# Tuning a minibinder for a Mor transcription activator domain-containing protein

The target is a Mor transcription activator domain-containing protein from Sphingomonadaceae.

Target sequence: MARPRTFRPEDIPIPPDAKPHESWPPMMLEMAAHIGPYDTLRLVDAFAGQEVYIPMDAGRSPFVEIVGSDKAAILSHVYGRERLPIPTGRNALLRARRQGVIAAIRAGRLTVVEGAAILRMARRHLSRLVNQTDEGTECQAAPLLVRPKDARQLEMFGEN

Starting binder: SSELTSEELSRTASLAAERIARRNGLASGEEATRRMKRDPRLAQEFFELFSEMAAEARRRKAQ

Predicted structure:
Amino acid sequence: MARPRTFRPEDIPIPPDAKPHESWPPMMLEMAAHIGPYDTLRLVDAFAGQEVYIPMDAGRSPFVEIVGSDKAAILSHVYGRERLPIPTGRNALLRARRQGVIAAIRAGRLTVVEGAAILRMARRHLSRLVNQTDEGTECQAAPLLVRPKDARQLEMFGEN
Amino acid sequence: SSELTSEELSRTASLAAERIARRNGLASGEEATRRMKRDPRLAQEFFELFSEMAAEARRRKAQ
Repeated sequence: MARPRTFRPEDIPIPPDAKPHESWPPMMLEMAAHIGPYDTLRLVDAFAGQEVYIPMDAGRSPFVEIVGSDKAAILSHVYGRERLPIPTGRNALLRARRQGVIAAIRAGRLTVVEGAAILRMARRHLSRLVNQTDEGTECQAAPLLVRPKDARQLEMFGEN
Repeated sequence: SSELTSEELSRTASLAAERIARRNGLASGEEATRRMKRDPRLAQEFFELFSEMAAEARRRKAQ
């Protein structure tokens, strides 16, 4: 009871260069097409499993503190006046966190032993992942989906 | 002989989060952990500090 909290895999930071994966829930892939995968993961992590009302007025959006006012405005345009069911995103979040740890190991900021401890995974398994080629990661990114609400939104985000 | 267990490393990671909080004027390691989710620079600082503290703990265990 009086002991400090043990660091858990859920405490691992989401990497800013996160990429979407084909296993993501469809809503997350759709949202990532509008605001990018990193901010989608942060939003899902903050609201996991909740139903969130999206006001038409972006200034009142619950998302501003997480993704900033520009991206919150995009979401209000796309989902305005909807109650948006936010998936738990557990597997998507874990995959992103694991990729962040792998990147830190490759950059020399962590050892495999340290990474395996905070991910709660076998050292040999993590070592194998660290030594794998990442060439297929962008090719494995799921097709970005866009709700047909405004074609201009697609051109602003889907072409970058 | 001097390797840290997974439990020792997880505890070291918790202590690193607490130190990040102190360095940045945050109320707790728990608050630092929440901030790292939104601040890539703080997250990088955490990884570096965690590894430094783990290396120090390993050296102490070897003495």

Every structure and binding outcome here is a computed prediction rather than a measurement.

## Helix 1 and the target's N-terminal loop

Is the binder mutation A13T likely to strengthen binding?

Result: No, it is predicted to weaken it. A13, in helix 1, rests against target F7, and with threonine there is no reliable bound pose. The branched, polar side chain may fit poorly beside that ring.

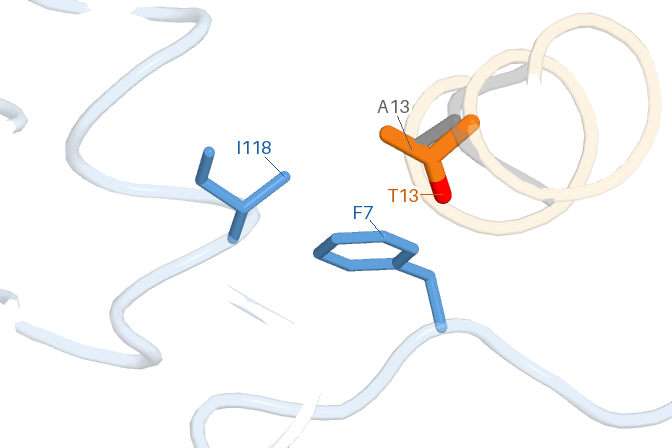
A13T near target F7 and I118, with the old side chain gray, the new one orange and target residues blue. Here and below, any dashes link polar atoms that lie close in one sampled model; the discussion ignores those that don't recur across predictions.

Does S14A give better affinity than the starting design has?

Result: Yes, far better predicted affinity. S14 hydrogen-bonds to the backbone of target R5 and F7, whereas alanine sits against target T6. Its helix preference and lack of a hydroxyl to bury may outweigh the lost bonds. This variant becomes the working design.

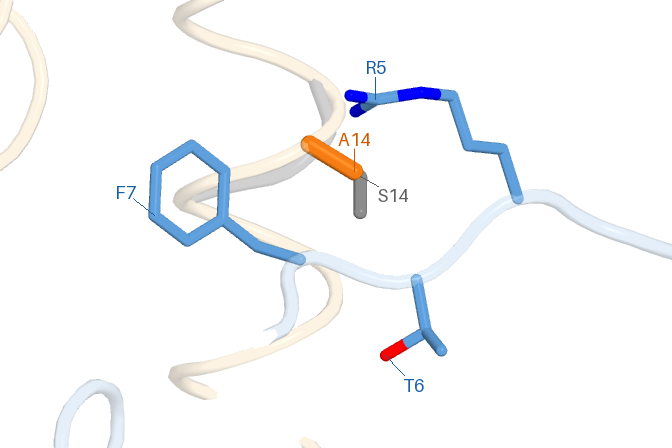
S14A beside target R5, T6 and F7.

## The start of helix 3

A43S: keep or toss?

Result: Toss; modelled binding worsens. Both side chains lie against target P13, so the contacts alone do not explain the loss.

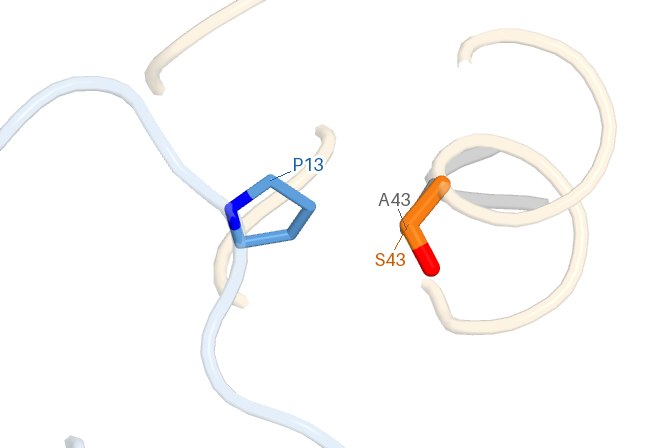
A43S beside target P13.

Does P40L make a better binder?

Result: No, a far worse one in the prediction. P40 touches target P16, and the leucine variant has no dependable placement. Proline may help shape the start of helix 3.

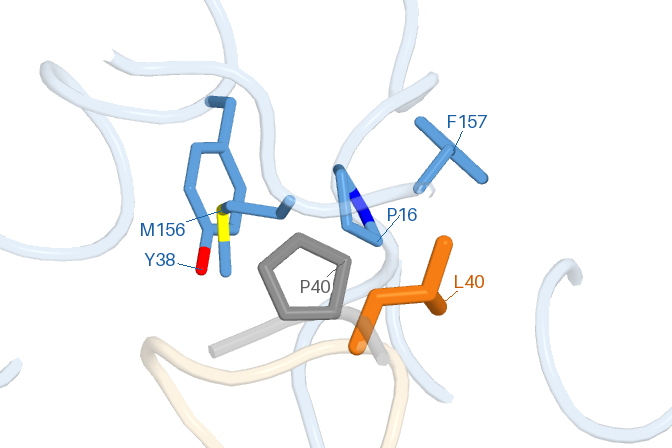
P40L with target P16, Y38, M156 and F157.

## The middle of helix 3 and its neighboring helices

Does the variant with E30M and F50R hold onto the target as well as the working design?

Result: No, it is expected to hold far less well, and its pose is uncertain. E30, in helix 2, only grazes target R5, while F50 nestles against target L110, E114 and I118. A charge beside those hydrocarbon groups could be costly, but the two mutations are not separated.

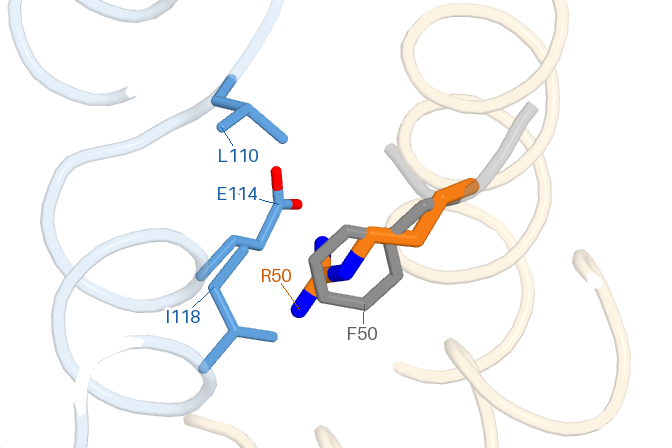
F50R near target L110, E114 and I118.

What do T33S and F47V together mean for binding?

Result: Reduced predicted binding. T33, in helix 2, hydrogen-bonds to target R5 and touches D11, while F47 meets target P13, A104 and L110. The variant docks differently, with S33 bonding to target H77 and V47 against target H34 and I74. The smaller pair may no longer fill the original site.

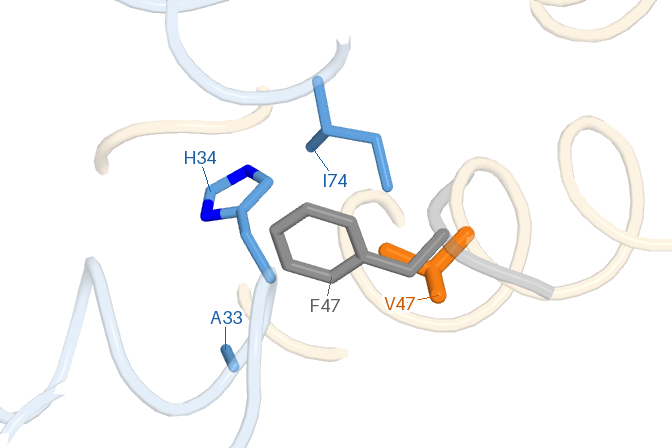
F47V with target A33, H34 and I74.

Are A13M and S51H likely to strengthen binding?

Result: No, they are predicted to weaken it greatly. A13 touches target F7, while S51 touches target L110 and hydrogen-bonds to E114. Enlarging both leaves no convincing pose, perhaps through crowding at either site.

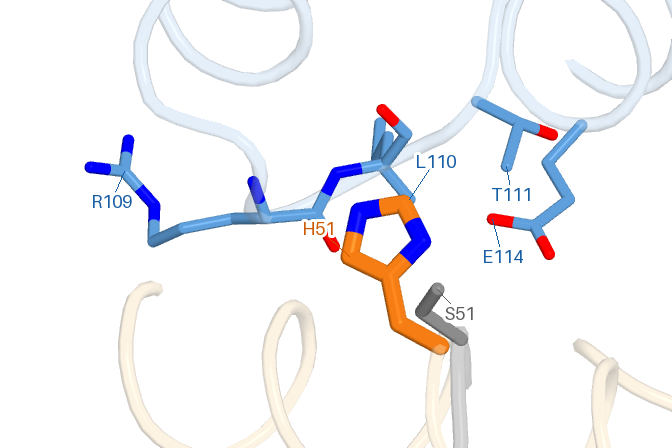
S51H near target R109, L110, T111 and E114.

Does F50H improve on the working design's affinity?

Result: No, computed affinity is much poorer. F50's packing against target L110, E114 and I118 gives way to an uncertain pose. Histidine is still a ring but is smaller and more polar, suggesting that this patch needs hydrophobic bulk.

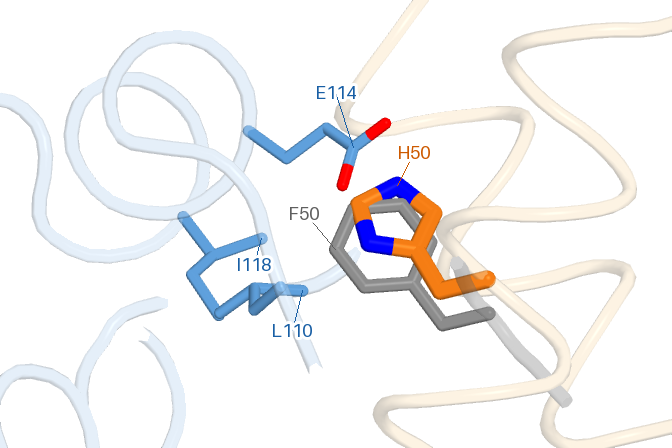
F50H beside target L110, E114 and I118.

F46I with S51H: keep or toss?

Result: Toss; modelled binding worsens sharply. I46 loses phenylalanine's contact with target F7, and H51 lies against target R109 and L110 without serine's bond to E114. The binder shifts, its E3 and L4 gaining contacts while its L9 and A14 lose some. Neither mutation can be blamed alone.

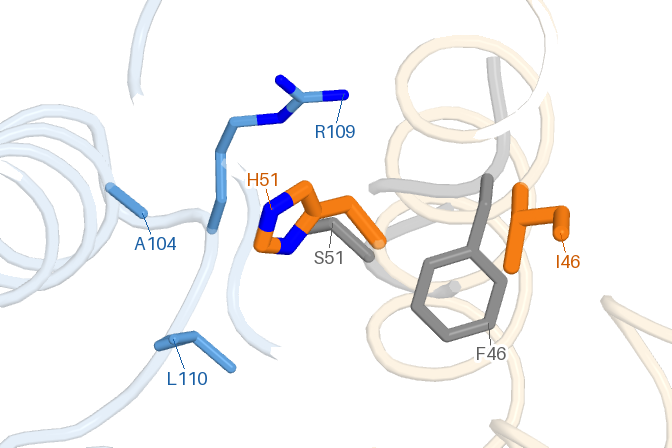
S51H and F46I with target A104, R109 and L110.

## Helix 2

Does K37Y make a better binder?

Result: No, it is predicted to make a worse one. K37 forms a salt bridge with target D45, though it sits near the like-charged target R97. Tyrosine hydrogen-bonds to both and to target E10's backbone, and touches target P13. These additions may not repay the lost charge pair.

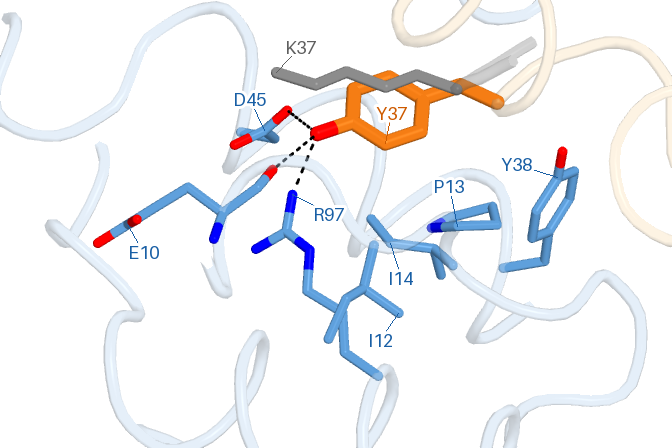
K37Y among target E10, P13, Y38, D45 and R97.

## Along helix 3 and around the rim

Does the A54L variant hold on as well as the working design?

Result: No, its predicted hold is far weaker. A54, late in helix 3, sits against target E114, and leucine yields no trustworthy pose. There may be too little room for it in this arrangement.

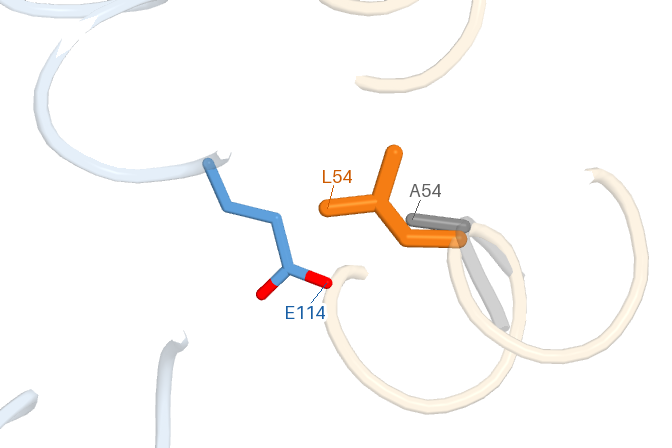
A54L beside target E114.

How do F47W and R58Y affect binding?

Result: Computed binding is greatly reduced, with no clear docking position. F47 fits against target P13, A104 and L110, and R58 forms a salt bridge with target E114. The larger ring, the lost charge or both could be responsible.

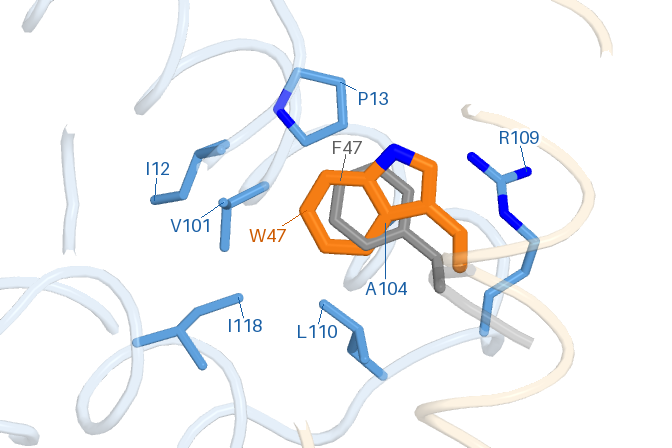
F47W among target P13, V101, A104 and L110.

Are L9F and A43T likely to strengthen binding?

Result: No, weaker binding is predicted. In helix 1, F9 covers target V113, E114 and A117 as leucine does, and T43 still meets target P13. Binder E30 even gains a salt bridge with target R5, so the contacts leave the decline unexplained.

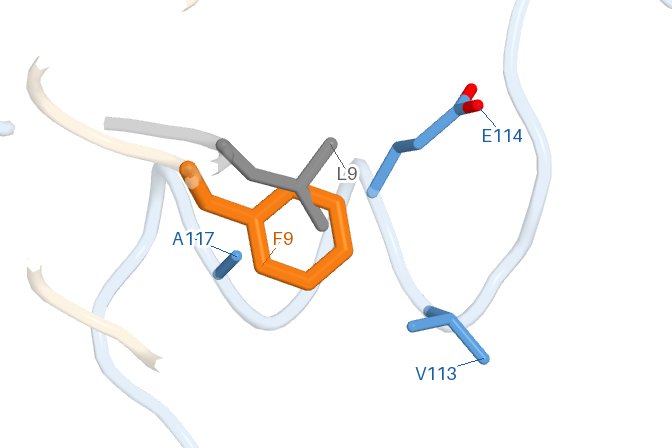
L9F beside target V113, E114 and A117.

Do P40E and A54V give better affinity than the working design has?

Result: No, far poorer modelled affinity. The original residues touch target P16 and E114 respectively, and the variant cannot be placed with confidence. Losing proline may matter, as P40L suggests, but this pair does not isolate it.

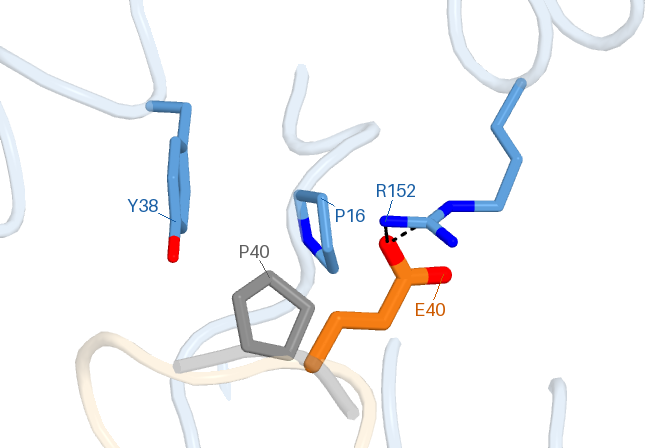
P40E with target P16, Y38 and R152.

A54I with R58E: keep or toss?

Result: Toss; predicted binding falls steeply, and no reliable pose emerges. Both original residues contact target E114. Isoleucine may crowd it, while glutamate replaces its salt-bridge partner with a potentially repelling charge.

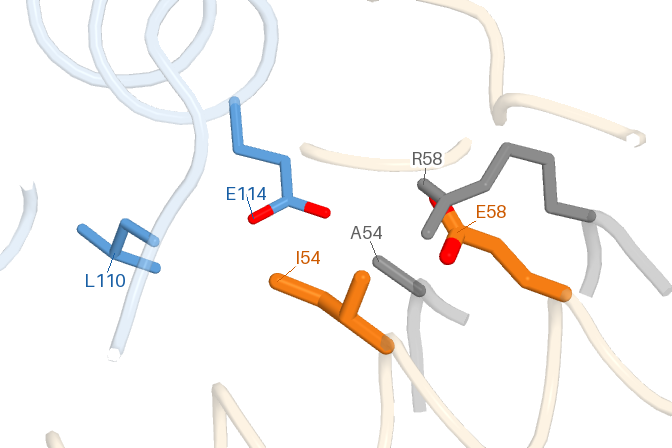
A54I and R58E near target L110 and E114.

Does E30A make a better binder?

Result: No, a worse one is predicted. Glutamate and alanine both merely brush target R5 from helix 2, so the contacts offer no clear reason.

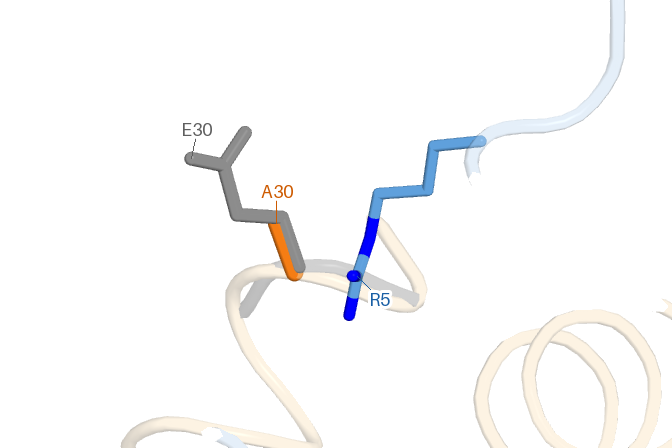
E30A beside target R5.

Does the variant with A43S and E52D hold on as well as the working design?

Result: Yes, and it is predicted to hold far better. E52, in helix 3, has no consistent target contact, but the shorter D52 forms a salt bridge with target R109, while S43 eases away from target P13. The pose shifts: binder E3 gains target T111, V113 and E114, binder L9 leaves target V113 and A117, and binder A14 leaves target T6.

Since A43S alone is unfavorable in the same background, E52D appears to make the difference, though it may depend on having S43. Both mutations join S14A in the working design.

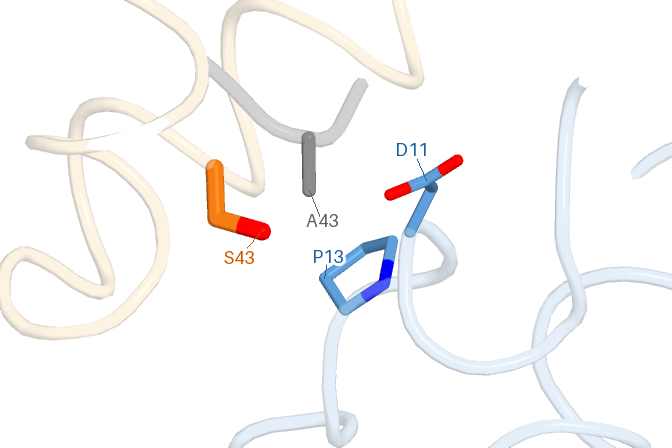
A43S near target D11 and P13.

What does A54V mean for binding now?

Result: Predicted binding is about unaltered. In the shifted pose, A54 only skims target R109 and L110. Valine settles against L110 while binder L4 loses its packing with target E114, possibly an even trade. The working design keeps alanine.

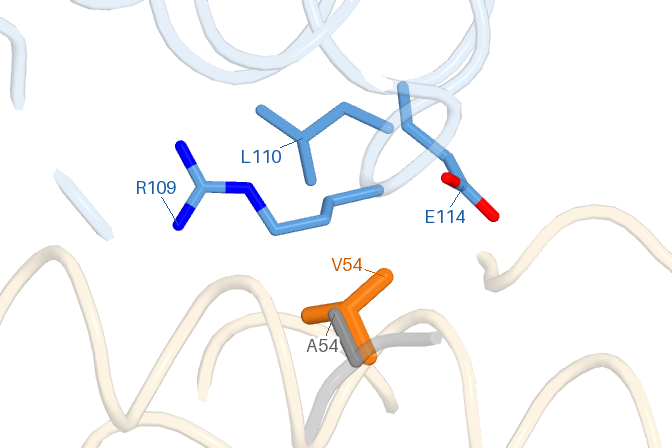
A54V beside target R109, L110 and E114.

## The loop-facing side of helix 1

Are S10R and A14E likely to strengthen binding?

Result: No, they are expected to weaken it greatly. S10 lies against target T6 and hydrogen-bonds to the backbone of F7, whereas arginine only grazes them. Position 14 makes faint contacts either way, and binder E3 loses target E114. Long, charged side chains may keep this helix from sitting snugly against the loop, and neither is kept.

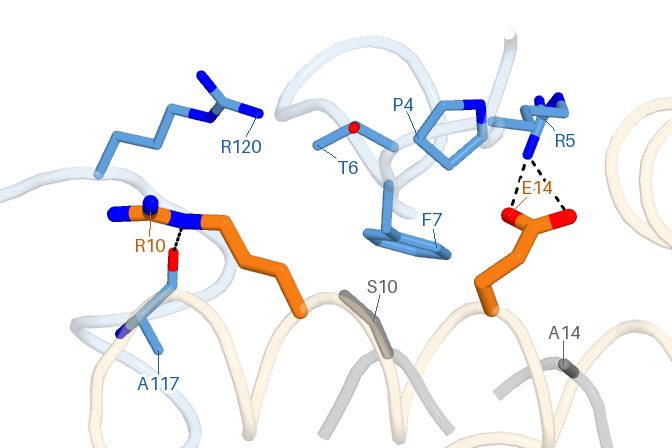
S10R and A14E with target P4, R5, T6 and F7.

## The whole interface

The best design carries S14A, A43S and E52D. It has a confidently modelled interface and is predicted to bind far better than the start.

Final binder: SSELTSEELSRTAALAAERIARRNGLASGEEATRRMKRDPRLSQEFFELFSDMAAEARRRKAQ

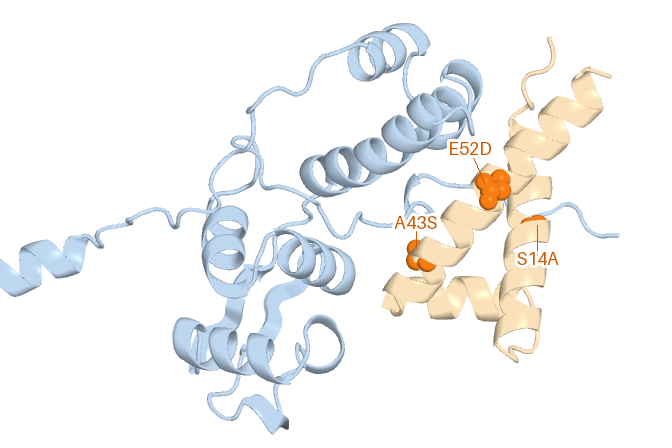
The final complex, with the target pale blue, the binder pale orange and side chains that differ from the start as orange spheres.

The predictions favor a hydrophobic center of three binder phenylalanines: F46 against target F7, F47 against target P13, G100 and V101, and F50 against target F7 and I118. Binder L9 adds packing against target E114 and I118. Facing the target's N-terminal loop, they favor small residues, with a hydrogen-bonding serine at 10 and alanines at 13 and 14.

Around this center, the model pairs opposite charges: binder E7 with target R3, binder D52 with target R109, and binder R58 with target E114. The binder's loop residues E3 and L4 also lean on target E114. The predictions favor retaining binder P40, which ends up against target R42, along with binder E30 and K37.

They argue against polar replacements for F50 and larger residues at 13, and less directly, through paired mutations, against resizing F46, F47 or S51 or removing the positive charge at 58. Bulk at 54 needs care: leucine fares badly in the earlier pose, while valine is tolerated in the final one. Extra contacts alone do not guarantee better predicted binding.